# Side-chain substitutions in a nanobody modelled against Thiamine S protein

The starting design was a 119-residue nanobody (VHH), modelled against a patch of loops and helices on Thiamine S protein.

Target sequence: MNVKLSGNLARFVNYKKELVLATAGLNTVHDALLKLVETYPALKDIVFDKAGRVKNGYLISLNGRRVDPNTHVEKIAESDCIDVFTAIAGG

Starting nanobody: QVQLVESGGGLVQAGGTLKLSCAASGSIDSINFMAWYRQAPGKQRELVASITDDDRTYYADSVKGRFTISKDNAENTLYLRMNSLKPEDTAVYYCKALITVDDDFTLYWGQGTQVTVSS

A model of the two together, with the target as the first chain:
Amino acid sequence: MNVKLSGNLARFVNYKKELVLATAGLNTVHDALLKLVETYPALKDIVFDKAGRVKNGYLISLNGRRVDPNTHVEKIAESDCIDVFTAIAGG
Amino acid sequence: QVQLVESGGGLVQAGGTLKLSCAASGSIDSINFMAWYRQAPGKQRELVASITDDDRTYYADSVKGRFTISKDNAENTLYLRMNSLKPEDTAVYYCKALITVDDDFTLYWGQGTQVTVSS
């Protein structure tokens, strides 16, 4: 599956704006984001709070549809794409 | 070292009841999220029920009204009460938990417990 990061997050992944993740053993959007930050540890405290919730400052979409990863119910498949956007108030 | 251990599986007749337990052991700061998954032979593993640290619950449509998820925070234990069991509920049931140890959160899986429902 693919994960696309907003430009301000790309610096933490060597300026790769799109990453490929294997989906084996992953069930949800939240699982995929955990796998991403295991691969890129600098992202962990940027994206997640101390309880392992994705911070409210991010918008997460799955195949163009906004999802709440913190419900832990949004299923993923190998062909899916997750987008991680910074929520910018007022533009 | 954190471990999740499931118990309470077994063989039961259709219409019967089982209660599964998942005990989290080790040095644990908090359990932030817990869930039951199941995997039937030849099928993909599926979410059955989940509970957050603030007691929000989710149930798969196939088990709504029959299964009840609960937890005991003092015992670090997750439960699944399964009523009105059907042969279609036959699967290995796995515990999944998001756990914080020393300000570091990680996902854990148990080894599974077999549930077999005979007709």

Numbering is sequential along each chain, following no antibody scheme. The nanobody's CDR3 lay against target Leu34, Phe48 and Gly52, while its Lys96, Asp104 and CDR2 residue Asp53 formed salt bridges with target Asp31, Lys44 and Arg53, respectively. CDR1 met target Ala51 and His72, and nanobody Tyr37, Leu47 and Tyr58 extended the interface to target Asn27 and Val73.

All structures and outcomes were computed, and none was tested experimentally. Each mutant was made from, and compared with, the best nanobody so far, termed the incumbent.

## 1. Positions 32 and 105

Versus the incumbent, the mutant carrying Asn32 to Ser and Phe105 to Arg was predicted to bind far worse. In CDR1, Asn32 had hydrogen-bonded to the backbone of target Ala51; in CDR3, Phe105 had nestled against target Leu34, Lys44, Phe48 and Gly52. No reliable pose emerged. Arginine plausibly suited that largely nonpolar site poorly, although neither mutation was isolated here.

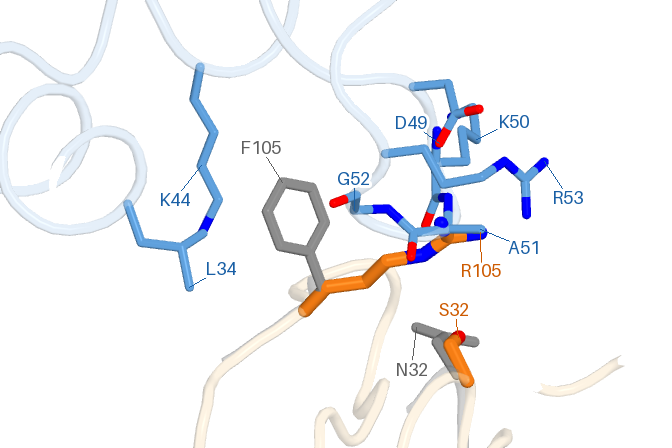
Phe105 to Arg and Asn32 to Ser, overlaid on the earlier pose, with old side chains gray, new ones orange, and target residues including Leu34, Lys44 and Ala51 blue. Throughout, dashed lines are the polar contacts of just the one model drawn; some don't hold up in repeat predictions, and the text doesn't count them.

## 2. Position 98

Leu98 to Phe modified CDR3, and predicted affinity fell sharply. Leucine had rested on target Gly52, whereas the ring also reached target His30 and Leu34. The added contacts may have reflected crowding rather than a better fit.

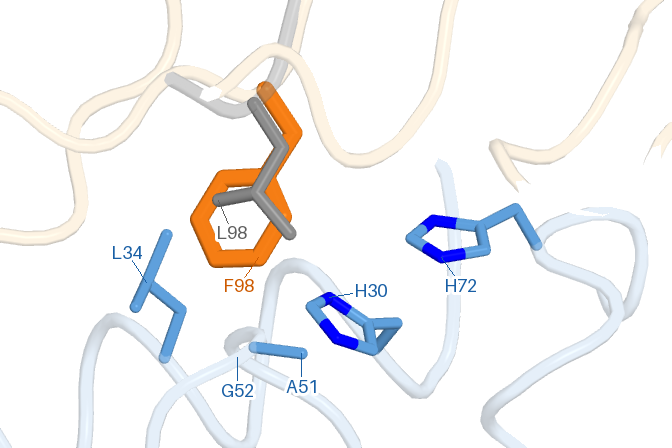
Leu98 to Phe beside target His30, Leu34 and Gly52.

## 3. Position 32

With Asn32 to Ser alone, the nanobody's predicted hold tightened. Serine kept the hydrogen bond to the backbone of target Ala51 while giving up the packing there, suggesting that a smaller polar group sufficed. This mutant became the incumbent, and implicated Arg105 in the first mutant's loss.

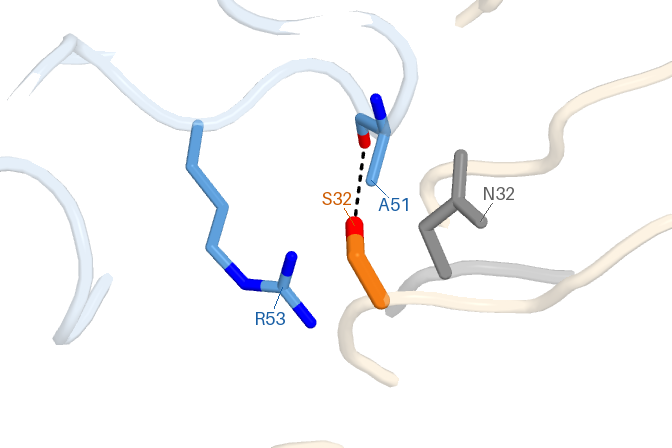
Asn32 to Ser beside target Ala51 and Arg53.

## 4. Position 96

Here Lys96 to Gln greatly lowered predicted binding. The CDR3 lysine had paired with target Asp31, and the mutant could not be placed reliably. Glutamine is shorter and neutral, so the lost salt bridge was the likely cause.

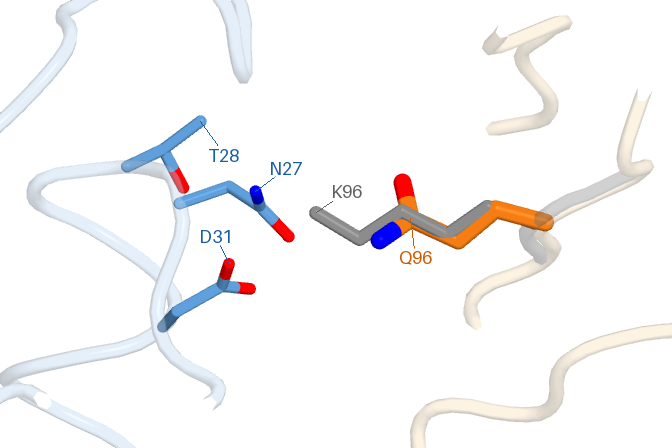
Lys96 to Gln, overlaid on the earlier pose near target Asn27, Thr28 and Asp31.

## 5. Positions 96, 98 and 103

According to the prediction, the mutant combining Lys96 to Ser, Leu98 to Ile and Asp103 to Lys bound far worse than the incumbent. Its pose was uncertain. Losing the bridge to target Asp31 could have sufficed, leaving unresolved the effects of isoleucine over target Gly52 and of reversing a charge that had only grazed target Lys50.

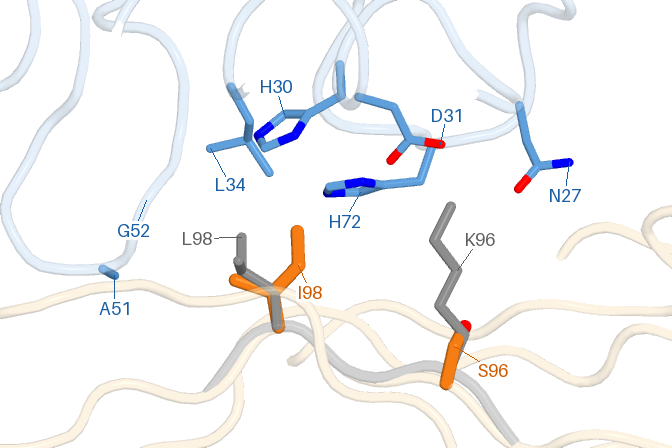
Leu98 to Ile and Lys96 to Ser, overlaid on the earlier pose near target Asp31 and Gly52.

## 6. Position 50

Against the incumbent, Ser50 to Tyr gave much weaker predicted binding. The CDR2 serine had only brushed target Thr71 and Val73. Tyrosine packed against target Thr71 and His72 and hydrogen-bonded to the former's backbone, while the nanobody's Phe105 gained a backbone hydrogen bond to target Lys44. These gains did not explain the loss; the ring may have been too bulky.

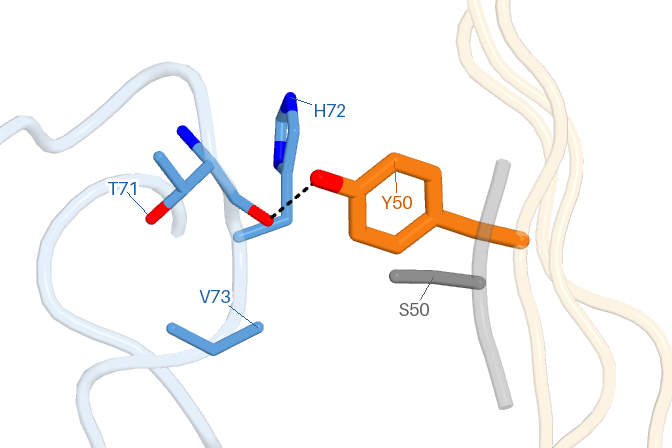
Ser50 to Tyr beside target Thr71, His72 and Val73.

## 7. Position 98

Leu98 to Arg altered the nanobody, and its computed affinity dropped steeply. No dependable pose remained. A long, charged side chain probably fitted poorly where leucine had lain snugly over target Gly52.

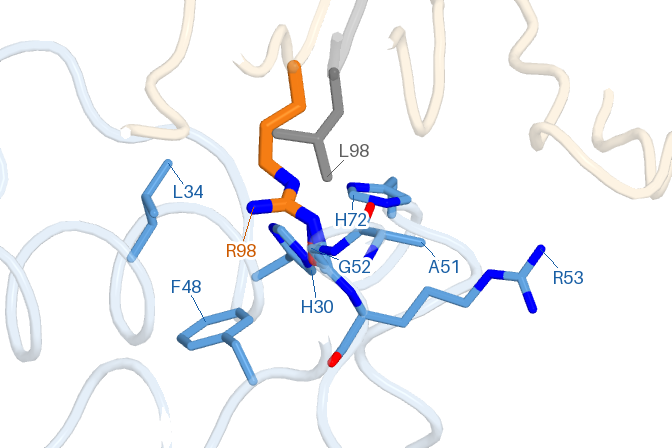
Leu98 to Arg near target His30, Leu34 and Gly52.

## 8. Positions 33 and 105

With Phe33 to Thr and Phe105 to Lys present, the modelled grip loosened greatly. The mutant lacked a settled pose, having lost one ring from target His72 and another from the site around target Leu34 and Phe48. A positive charge at nanobody position 105, near target Lys44, was again suspect, though threonine could have contributed.

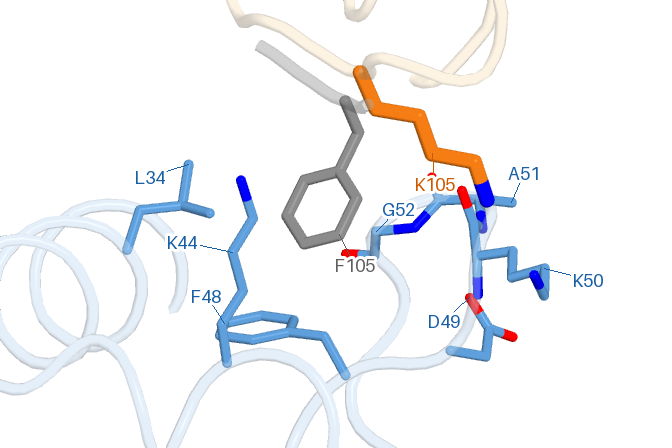
Phe105 to Lys, overlaid on the earlier pose near target Leu34, Lys44 and Phe48.

## 9. Positions 53, 56 and 98

Here Asp53 to Asn, Arg56 to Asp and Leu98 to Tyr together cut predicted binding severely. The two CDR2 mutations removed the charges that had paired with target Arg53 and Asp68, while tyrosine added bulk over target Gly52. The pose was unreliable, and the effects could not be separated.

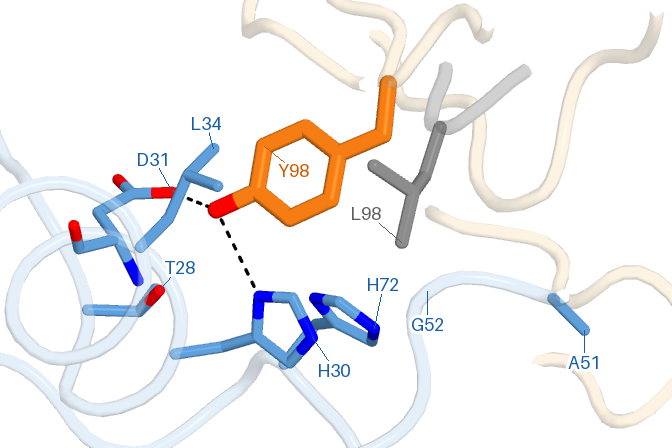
Leu98 to Tyr near target His30, Asp31, Leu34 and Gly52.

## 10. Position 98

In the prediction, the mutant with only Leu98 to Tyr bound far worse than the incumbent. It too lacked a credible pose, so tyrosine alone could account for the preceding result. Together with phenylalanine and arginine, it suggested little room above target Gly52 for anything larger than leucine.

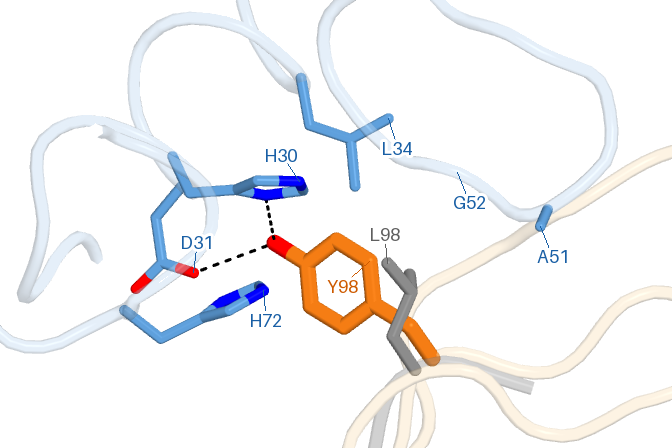
Leu98 to Tyr alone, near target His30, Leu34 and Gly52.

## 11. Positions 100 and 107

Relative to the incumbent, Thr100 to Val with Leu107 to Asp was predicted to bind much more weakly. No firm placement emerged. Valine lacks the hydroxyl with which Thr100 probably bonded to the backbone of target Lys50, and aspartate introduced a negative charge where leucine had skimmed target Asp31 and Leu34. Either could have been costly.

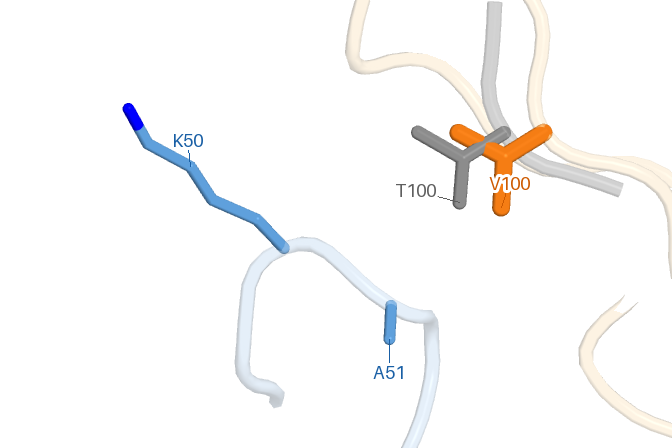
Thr100 to Val beside target Lys50 and Ala51.

## 12. Positions 32 and 33

Ser32 to Asn and Phe33 to Tyr modified CDR1, and predicted affinity fell. Asparagine kept the backbone hydrogen bond and regained packing at target Ala51, and tyrosine still met target His72, but the nanobody's Thr100 lost its bond to target Lys50. Since the reversion undid an earlier gain, tyrosine's own effect remained unclear.

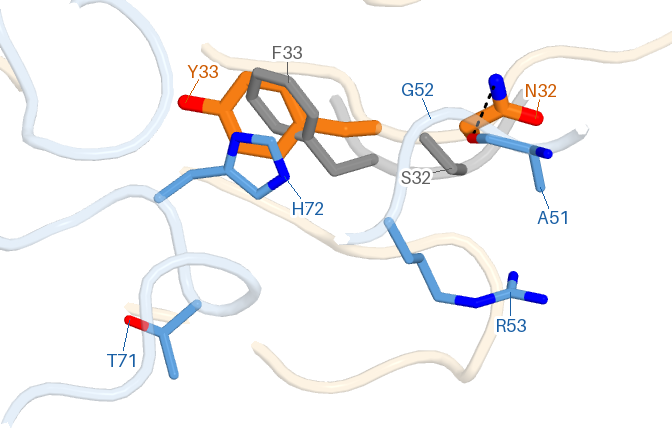
Ser32 to Asn and Phe33 to Tyr near target Ala51 and His72.

## 13. Positions 33, 53 and 100

Once Phe33 to Val, Asp53 to Pro and Thr100 to Pro were present, the predicted hold slackened drastically. The mutant could not be positioned with confidence. It had lost the ring against target His72, the charge facing target Arg53 and the donor to target Lys50, and the prolines may also have distorted their loops.

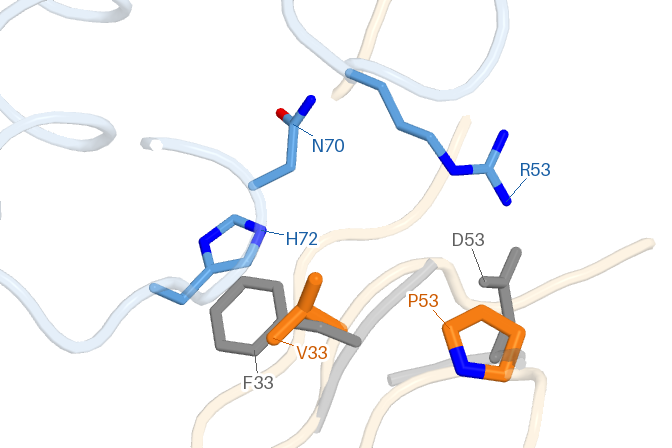
Phe33 to Val and Asp53 to Pro, overlaid on the earlier pose near target Arg53 and His72.

## 14. Positions 56, 98 and 103

Here Arg56 to Asp, Leu98 to Thr and Asp103 to Glu greatly reduced computed binding. The pose was again doubtful. Aspartate might have repelled target Asp68, and threonine offered less nonpolar surface to target Gly52. The exchange near target Lys50 preserved charge, but no mutation could be singled out.

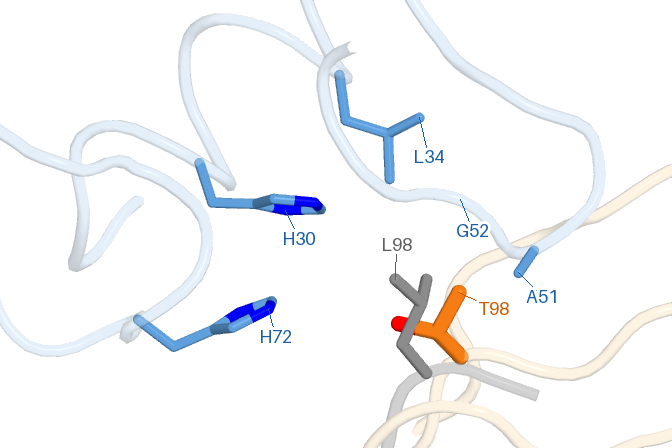
Leu98 to Thr near target His30, Leu34 and Gly52.

## 15. Positions 50 and 107

According to the prediction, the mutant with Ser50 to Leu and Leu107 to Ile bound better than the incumbent. Two glancing contacts gave way to packing, Leu50 against target His72 and Ile107 against target Leu34. Moderate aliphatic bulk may have fitted at position 50 where tyrosine had not, although the credit could not be divided. Both mutations were carried forward.

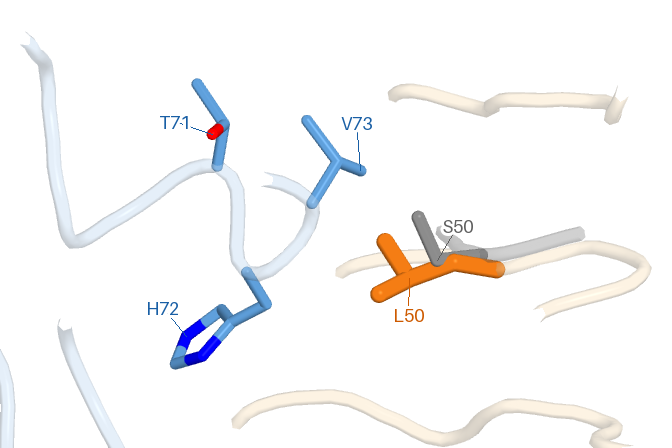
Ser50 to Leu beside target Thr71, His72 and Val73.

## 16. Positions 30, 33 and 55

Versus the incumbent, Ser30 to Arg, Phe33 to Met and Asp55 to Gly together gave better predicted binding. Arg30 reached target Ala51 where serine had made no steady contact, Met33 kept the packing against target His72, and position 55 made no steady contact before or after. The nanobody's Leu50 also gained target Val73, and its Leu98 gained target His30. Flexible methionine may have let the surfaces settle closer, but its role was not isolated. All three mutations were retained.

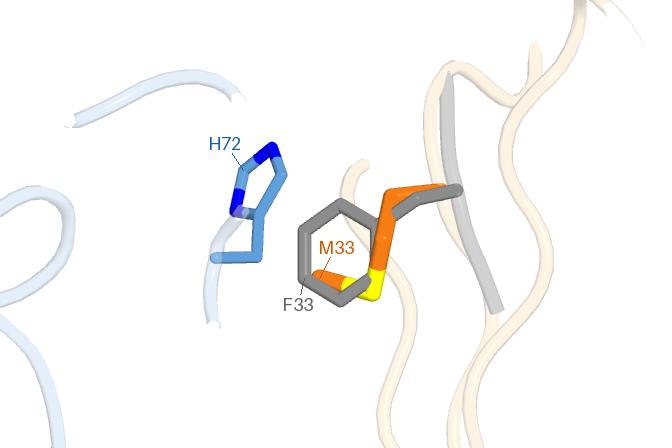
Phe33 to Met beside target His72.

## The resulting design and the target's preferences

The best design carried Ser30 to Arg, Asn32 to Ser, Phe33 to Met, Ser50 to Leu, Asp55 to Gly and Leu107 to Ile. It was predicted to bind far better than the starting nanobody, with a confidently modelled interface.

Final nanobody: QVQLVESGGGLVQAGGTLKLSCAASGSIDRISMMAWYRQAPGKQRELVALITDDGRTYYADSVKGRFTISKDNAENTLYLRMNSLKPEDTAVYYCKALITVDDDFTIYWGQGTQVTVSS

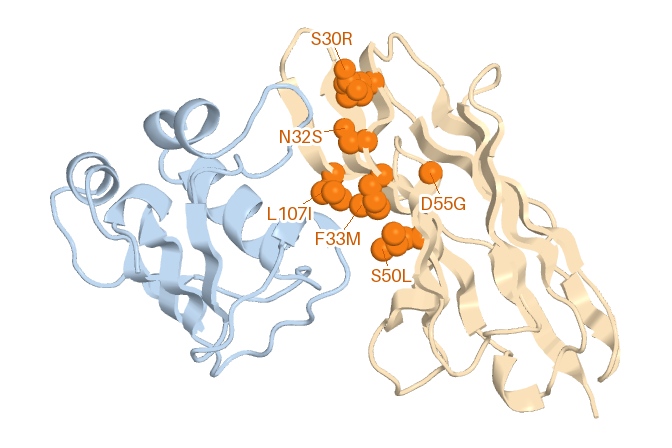
The final complex, with the target pale blue, the nanobody pale orange and side chains differing from the start as orange spheres.

The predictions favored a nonpolar CDR3 core, with Leu98 over target Gly52 and Phe105 against target Leu34 and Phe48, and a positive Lys96 facing target Asp31. Small hydroxyl-bearing residues, Ser32 and Thr100, suited the backbone of target Ala51 and Lys50. Medium-sized nonpolar residues, Met33 and Leu50, suited the surface around target His72 and Val73, although they were tested only in combinations, as was Thr100. Nanobody Asp53 and Asp104 kept their bridges to target Arg53 and Lys44, but their individual worth was not established.

The predictions disfavored neutralizing nanobody position 96, enlarging position 98, placing tyrosine at position 50 and, less directly, putting a positive charge at position 105. Additional contacts alone did not ensure better predicted binding.